Varying a nanobody against ribosomal protein uS17

The starting design is a 125-residue nanobody modelled against uS17, a protein of the bacterial small ribosomal subunit. All structures and binding effects here are computed, and none has been measured.

Target sequence: MPKKRLVGVVVSDKMDKTVTVKVERLVKHAKFGKYVKRTKKFYAHDENNACRVGDVVEIEESRPLSKLKRWVVVNILERSKLSETPEIEETIDIEGGSEQ

Starting nanobody: QVQLQESGGGLVQAGGSLRLSCTTSGFTRPIRVLSWFRQAPGEEREFVGAINVKFGVTYYADSVKGRFTISRDNAKNTFYLQMNSLKTEDTAVYYCAANVAIEILSDDEEDYDYWGQGTQVTVSS

Structure prediction before any mutation:
Amino acid sequence: MPKKRLVGVVVSDKMDKTVTVKVERLVKHAKFGKYVKRTKKFYAHDENNACRVGDVVEIEESRPLSKLKRWVVVNILERSKLSETPEIEETIDIEGGSEQ
Amino acid sequence: QVQLQESGGGLVQAGGSLRLSCTTSGFTRPIRVLSWFRQAPGEEREFVGAINVKFGVTYYADSVKGRFTISRDNAKNTFYLQMNSLKTEDTAVYYCAANVAIEILSDDEEDYDYWGQGTQVTVSS
């Protein structure tokens, strides 16, 4: 059975075999019809401690024994372009402000 | 007007192949996920597969994995469902559905706000 998969950015890798993944959602602002960014954080299992902060990852919903949902990292889609610094978070909030 | 329009359905013999198209128009934001669902007569709508547009990652129901492929033609604003090794069980109305808000490859139809009208696929023995 297929399960849900989300794509997001790793924002913490401090815990053993667990990363925190930030997933962005666009929500349409009713008054002006513009989309605004909202974020939600998920804990995802990283068995090999392979993820680093800034990586773009795919996480898959894990089937829980206790009905609690959980997530597992299934792919690293993109290594951090700024593995040295966290400035990517500022760029993702600014439409049209990307470095090229 | 945001629209999804399926095409390419029809009658095909078991073991054959068919390619469905989902033409998109009127979207003011890029589609993040495009999915395919199907519904056989008297049954609930079931998930077939989905594609994350930005990264090209696909996810398929077990019943079609290895036989069906989702792809995209950027130049035509069109998504495809290539169906190979068709079985009579694949007979259904096929729908495409889209999410523009979140990068979620989901088998839950409530995660998709935009839907096509459907195209009939009939697989004869």

Numbering runs sequentially along each chain rather than by an antibody scheme. The binder's third loop, CDR3, lies along the target's strands, where binder A101, E103 and L105 form backbone hydrogen bonds with target L26, V7 and R5, respectively. Binder D108 and D111 form salt bridges with target K4. CDR1 rests on target L26 and Y35, while CDR2 meets the target's N-terminal stretch and its hydrophobic V7, V56 and L77.

1. Is V57→D predicted to make a better, worse or equivalent binder? Result: Worse. This CDR2 valine rests against target L77, and the mutant cannot be placed reliably. Aspartate probably suffers from bringing a charge up to a hydrophobic side chain.

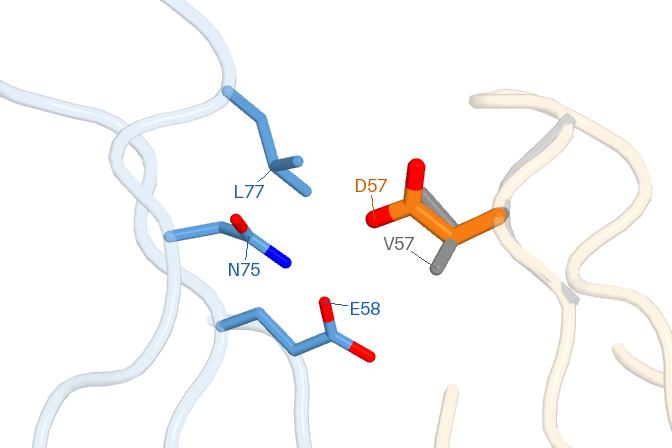
V57→D laid onto the earlier design's pose near target E58, N75 and L77, with the old side chain gray, the new one orange and target residues blue. Only one of the repeated predictions is pictured each time, with dashes for its possible hydrogen bonds; the discussion ignores those that don't recur across predictions.

2. Relative to the best design so far, would Y59→F/E103→R be expected to raise or lower binding? Result: Lower it, by a lot. Binder Y59 lies against target P2, K3 and R5 and hydrogen-bonds to the K3 backbone, while binder E103 pairs with target V7. The mutant has no dependable pose. Losing the hydroxyl or adding positive charge near a basic stretch could each be responsible.

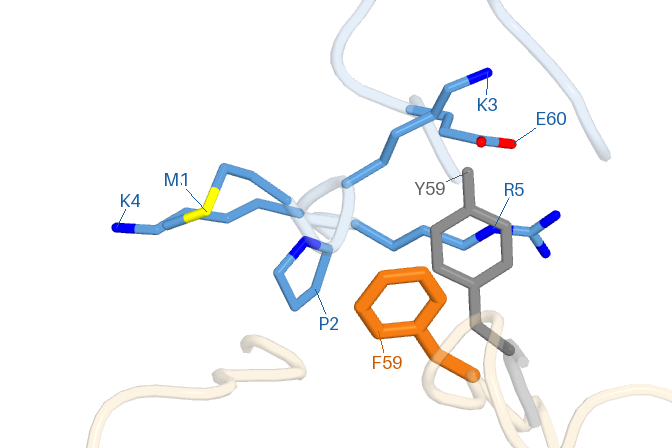
Y59→F with target M1 through R5 and E60.

3. How does R32→W affect the modelled bound state? Result: It is destabilised. The CDR1 arginine leans on target L26, and with tryptophan the binder's position becomes uncertain. A rigid double ring may not fit where a flexible chain does.

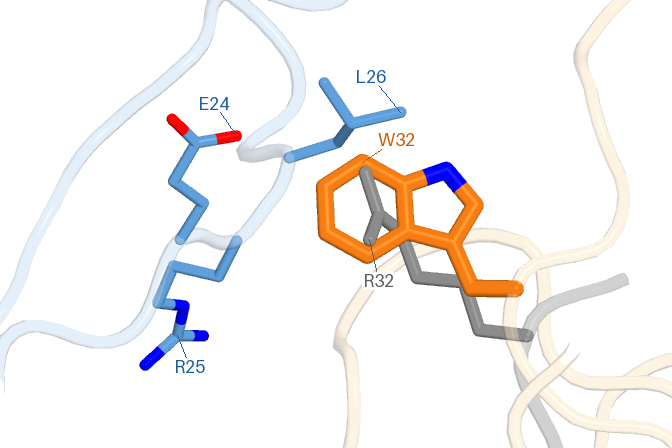
R32→W with target E24, R25 and L26.

4. Is the predicted effect of D107→S on affinity enhancing, neutral or detrimental? Result: Enhancing. This CDR3 position touches target P2 either way, but serine adds a hydrogen bond to the P2 backbone. Its hydroxyl can donate a bond that a charged aspartate cannot, which may explain the gain. S107 is carried forward.

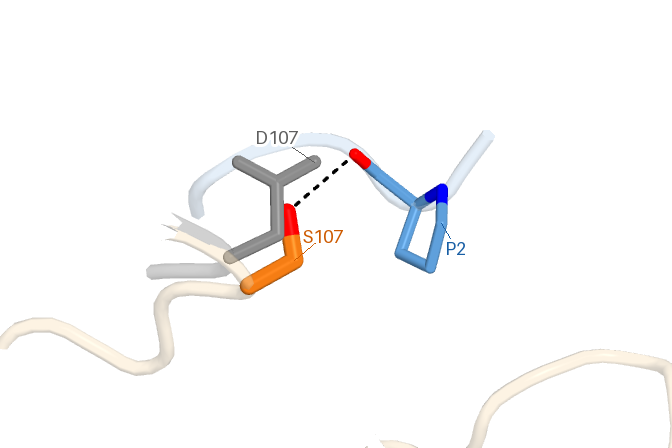
D107→S beside target P2.

5. Is the S106→D mutant predicted to bind more poorly than the best design so far? Result: Yes, more poorly. Binder S106 sits against target K4. An acid beside a lysine sounds attractive, yet no trustworthy pose emerges. With binder D108 and D111 already engaging that lysine, this spot may prefer something small and neutral.

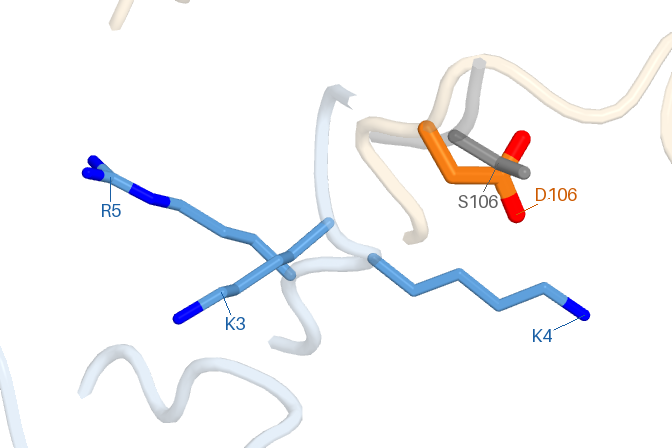
S106→D with target K3, K4 and R5.

6. Does A101→I give a better, worse or equivalent binder in the prediction? Result: Worse. Binder A101 touches target L26 and shares a backbone hydrogen bond with it. The mutant's placement is unresolved, but isoleucine branches right beside the backbone and might disturb that pairing.

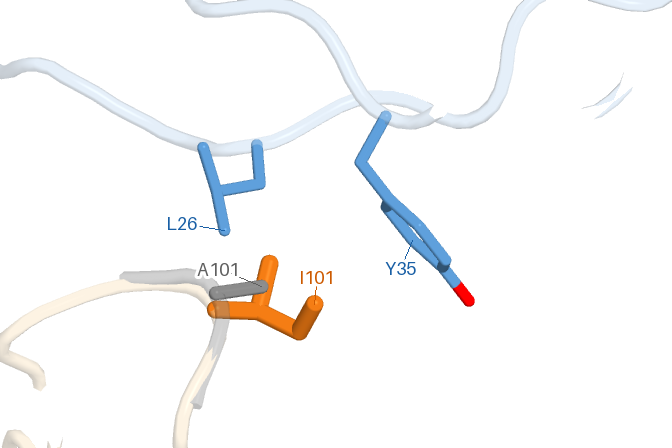
A101→I with target L26 and Y35.

7. Should we expect L105→M/D111→N to raise or lower binding? Result: Neither; it likely stays about the same. Binder M105 keeps the backbone bond to target R5 and lies against that residue. Binder N111 gives up the salt bridge to target K4, and binder S106 loses its K4 contact too. The changes may be minor or may offset each other, and neither is kept.

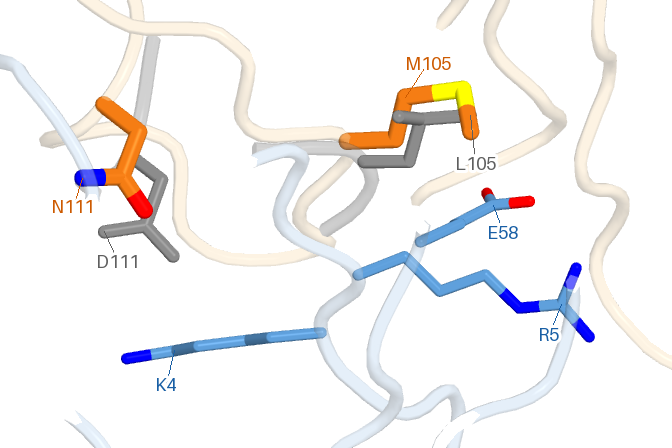
L105→M/D111→N with target K4, R5 and E58.

8. What does R32→P/E103→D do to the computed bound state? Result: It is strongly destabilised. Binder R32 and E103 contact target L26 and V7, respectively, and the mutant finds no reliable position. Proline could distort CDR1, and the shorter aspartate is less suited to strand pairing than glutamate, but their effects cannot be separated.

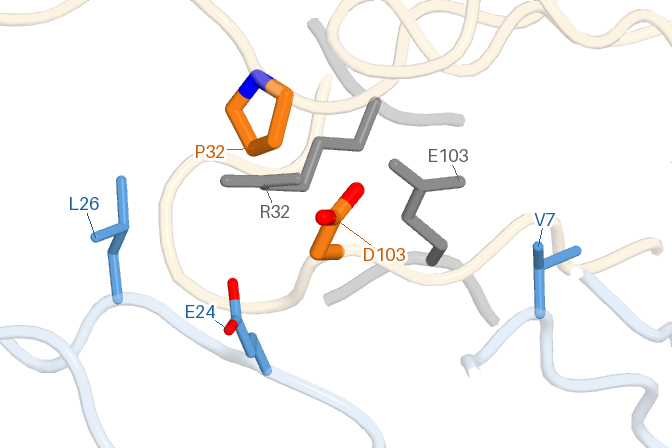
R32→P/E103→D with target V7, E24 and L26.

9. For predicted affinity, is Y59→R/E103→V enhancing, neutral or detrimental? Result: Strongly detrimental. The pair replaces the binder's ring against target K3 and R5 and its glutamate against target V7, leaving no credible pose. Arginine may be repelled by the target's basic N-terminal stretch, although valine could also contribute.

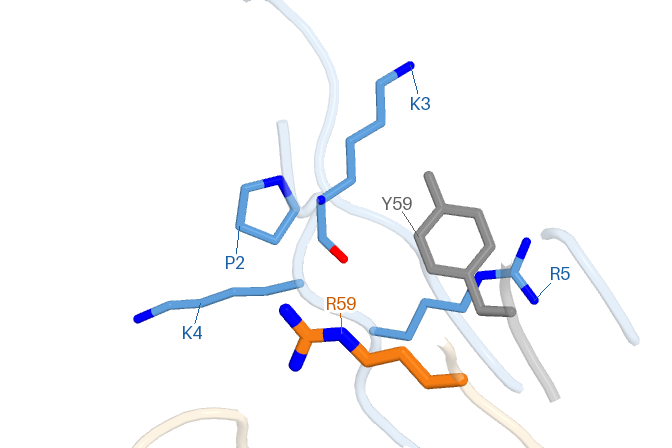
Y59→R with target P2 through R5.

10. Is F55→Y/A101→L expected to be a poorer binder than the best design so far? Result: No, a better one. Binder Y55 stays on target V56 and L77, loses V7 and gains a hydrogen bond to target E78. Binder L101 keeps its backbone bond and packing with target L26 and also reaches Y35, while binder R32 leaves L26. The added hydroxyl, the wider hydrophobic contact or both may help. Both substitutions are carried forward.

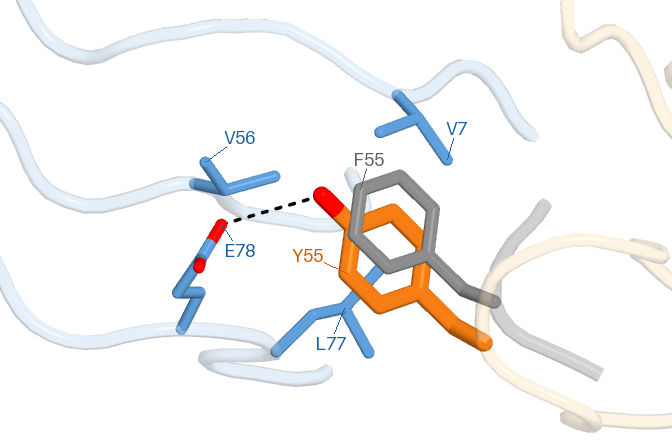
F55→Y with target V7, V56, L77 and E78.

11. How does I102→T rate as a modelled binder: better, worse or equivalent? Result: Far worse. This CDR3 isoleucine nestles against target V23 and R25, and the mutant cannot be positioned with confidence. Threonine is similarly branched but smaller and polar, suggesting that hydrophobic bulk matters here.

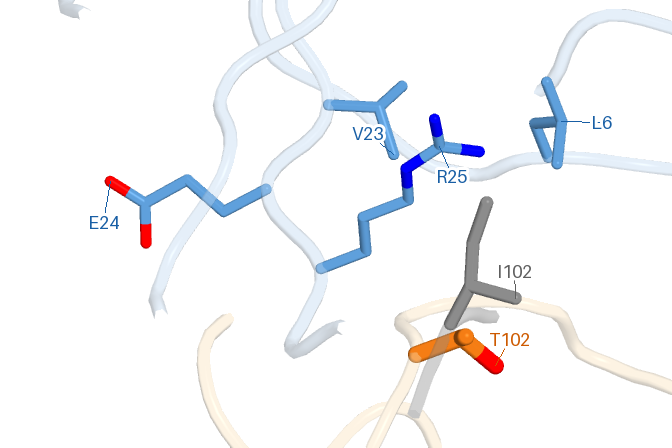
I102→T with target L6, V23, E24 and R25.

12. Would R29→Y/L101→Y be expected to raise or lower binding? Result: Lower it, most likely. Binder Y29 adds target L26 to its position's Y35 contact. Binder Y101 keeps the leucine's contacts and adds a hydrogen bond to target Y35, while binder Y59 loses its packing against target K3. These contacts, mostly gains, do not readily explain the decline.

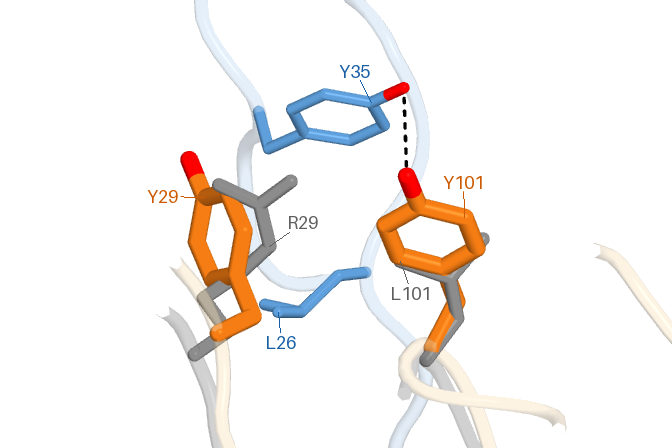
R29→Y/L101→Y with target L26 and Y35.

13. How does the modelled complex respond to S106→Y? Result: It is strongly destabilised. The binder's serine touches target K4, whereas tyrosine lies on target P2. Binder Y59 and S107 both lose P2, and Y59 also stops packing against target K3. The large ring appears to displace its neighbours.

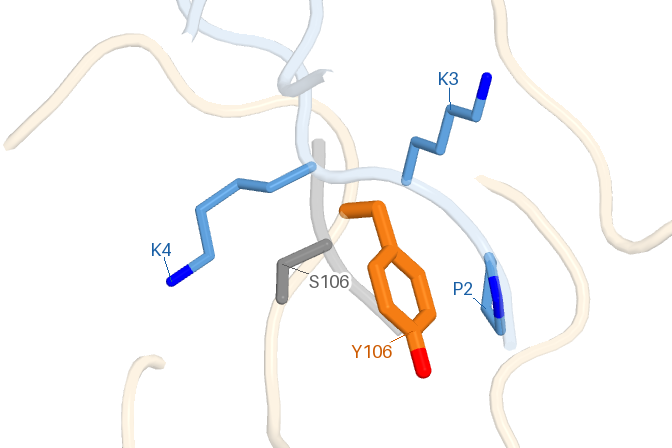
S106→Y with target P2, K3 and K4.

14. Is Y59→R/S106→E enhancing, neutral or detrimental to computed affinity? Result: Strongly detrimental. Binder Y59 and S106 together cover target P2 through R5, and no convincing pose survives their replacement. Long charged side chains may suit neither spot, though the pair does not reveal which costs more.

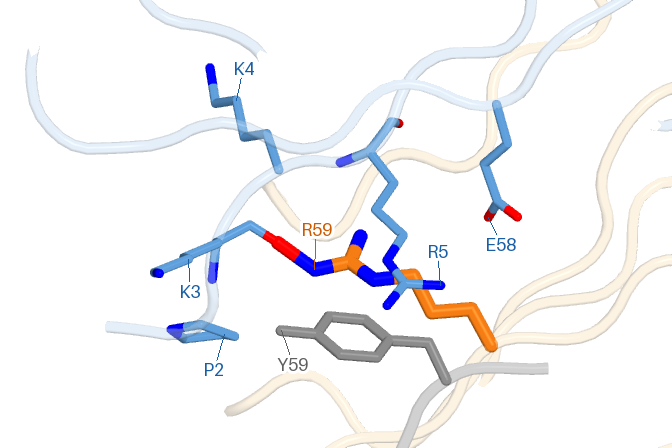
Y59→R with target P2 through R5 and E58.

15. Does N52→Y make a poorer predicted binder than the best design so far? Result: No, a better one. The CDR2 asparagine only grazes target V7, while tyrosine settles against V7 and E58 and hydrogen-bonds to E58. Binder V57 and L105 gain contact with target L77 and R5, respectively. Binder Y55 trades its hydrogen bond to target E78 for packing, and binder Y59 lets go of target K3. Filling an underused space probably outweighs those losses, and Y52 is carried forward.

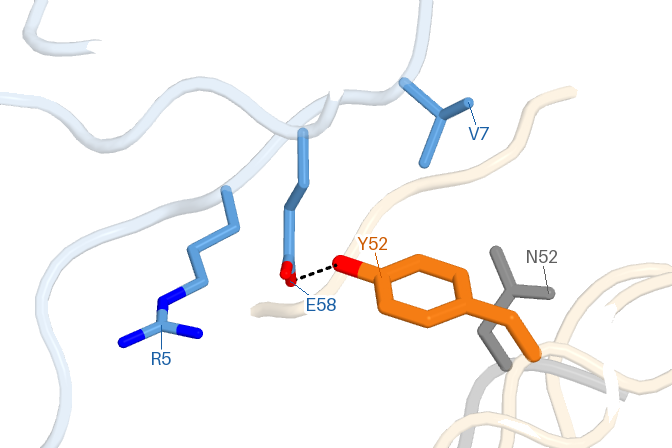
N52→Y with target R5, V7 and E58.

16. Is R29→L/V57→A predicted to bind better, worse or equivalently? Result: Better. Binder L29 covers target L26 as well as the Y35 that arginine touches, while binder A57 largely withdraws from target L77. Leucine on a hydrophobic patch is a plausible source of the gain, but neither substitution is tested alone. Both are carried forward.

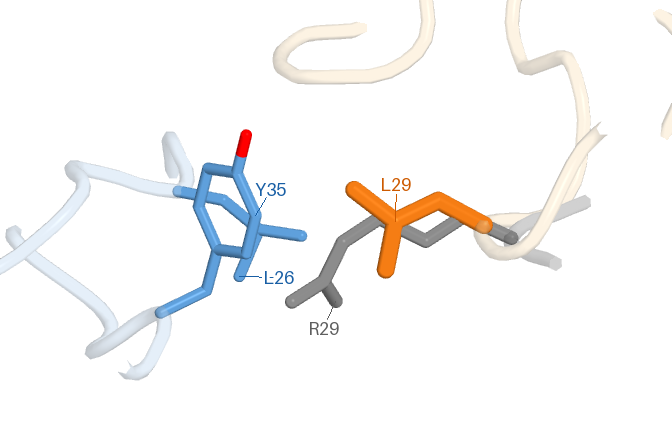
R29→L with target L26 and Y35.

17. Would L105→Y be expected to raise or lower binding? Result: Lower it sharply. Binder Y105 retains the backbone bond and packing with target R5 and adds hydrogen bonds to target R5 and E58. However, binder D108 loses its salt bridge to target K4. Accommodating the ring may shift CDR3 at a cost that the new bonds do not repay.

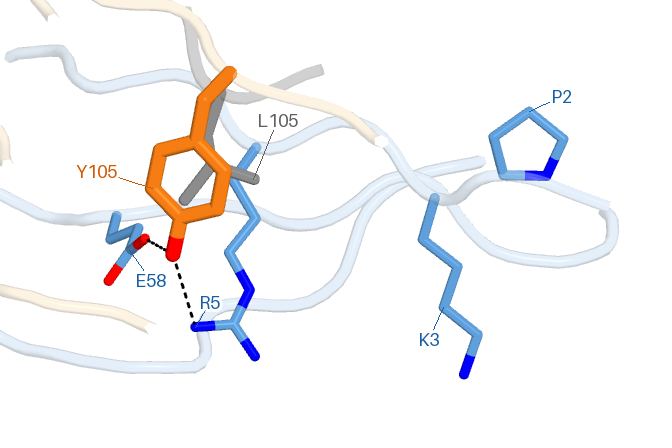
L105→Y with target P2, K3, R5 and E58.

The best design overall is mutant 16, which carries R29→L/N52→Y/F55→Y/V57→A/A101→L/D107→S. Its interface is modelled with confidence, and it is predicted to bind far better than the start.

Final nanobody: QVQLQESGGGLVQAGGSLRLSCTTSGFTLPIRVLSWFRQAPGEEREFVGAIYVKYGATYYADSVKGRFTISRDNAKNTFYLQMNSLKTEDTAVYYCAANVLIEILSSDEEDYDYWGQGTQVTVSS

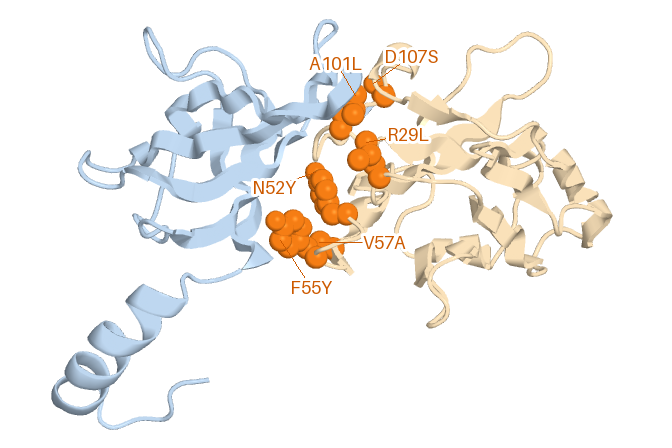
The final complex, with the target pale blue, the binder pale orange and side chains that differ from the start as orange spheres.

Against this target, the predictions favor a CDR3 whose backbone pairs with target L26, V7 and R5 through binder positions 101, 103 and 105. Between them, the binder's hydrophobic I102 covers target L6, V23 and R25, and binder I104 meets target K4 and L6. Small, neutral serines suit binder positions 106 and 107, while acidic D108 and D111 engage target K4, although D111 can be replaced in one double mutant at no evident cost.

Around that core, the predictions favor hydrophobic contact with a polar tip where the target offers an acid, most clearly binder Y52 against target V7 and E58. Binder Y55 by target V56, L77 and E78, a small binder A57, and leucines at 29 and 101 over target L26 and Y35 also fare well, though each arrives as part of a pair.

They disfavor aspartate at binder position 57, tryptophan at 32, isoleucine at 101, threonine at 102, tyrosine at 105, and bulk or negative charge at 106. Binder Y59 and E103 look worth keeping, since every mutant that changes either is predicted to bind far worse, although neither is changed alone.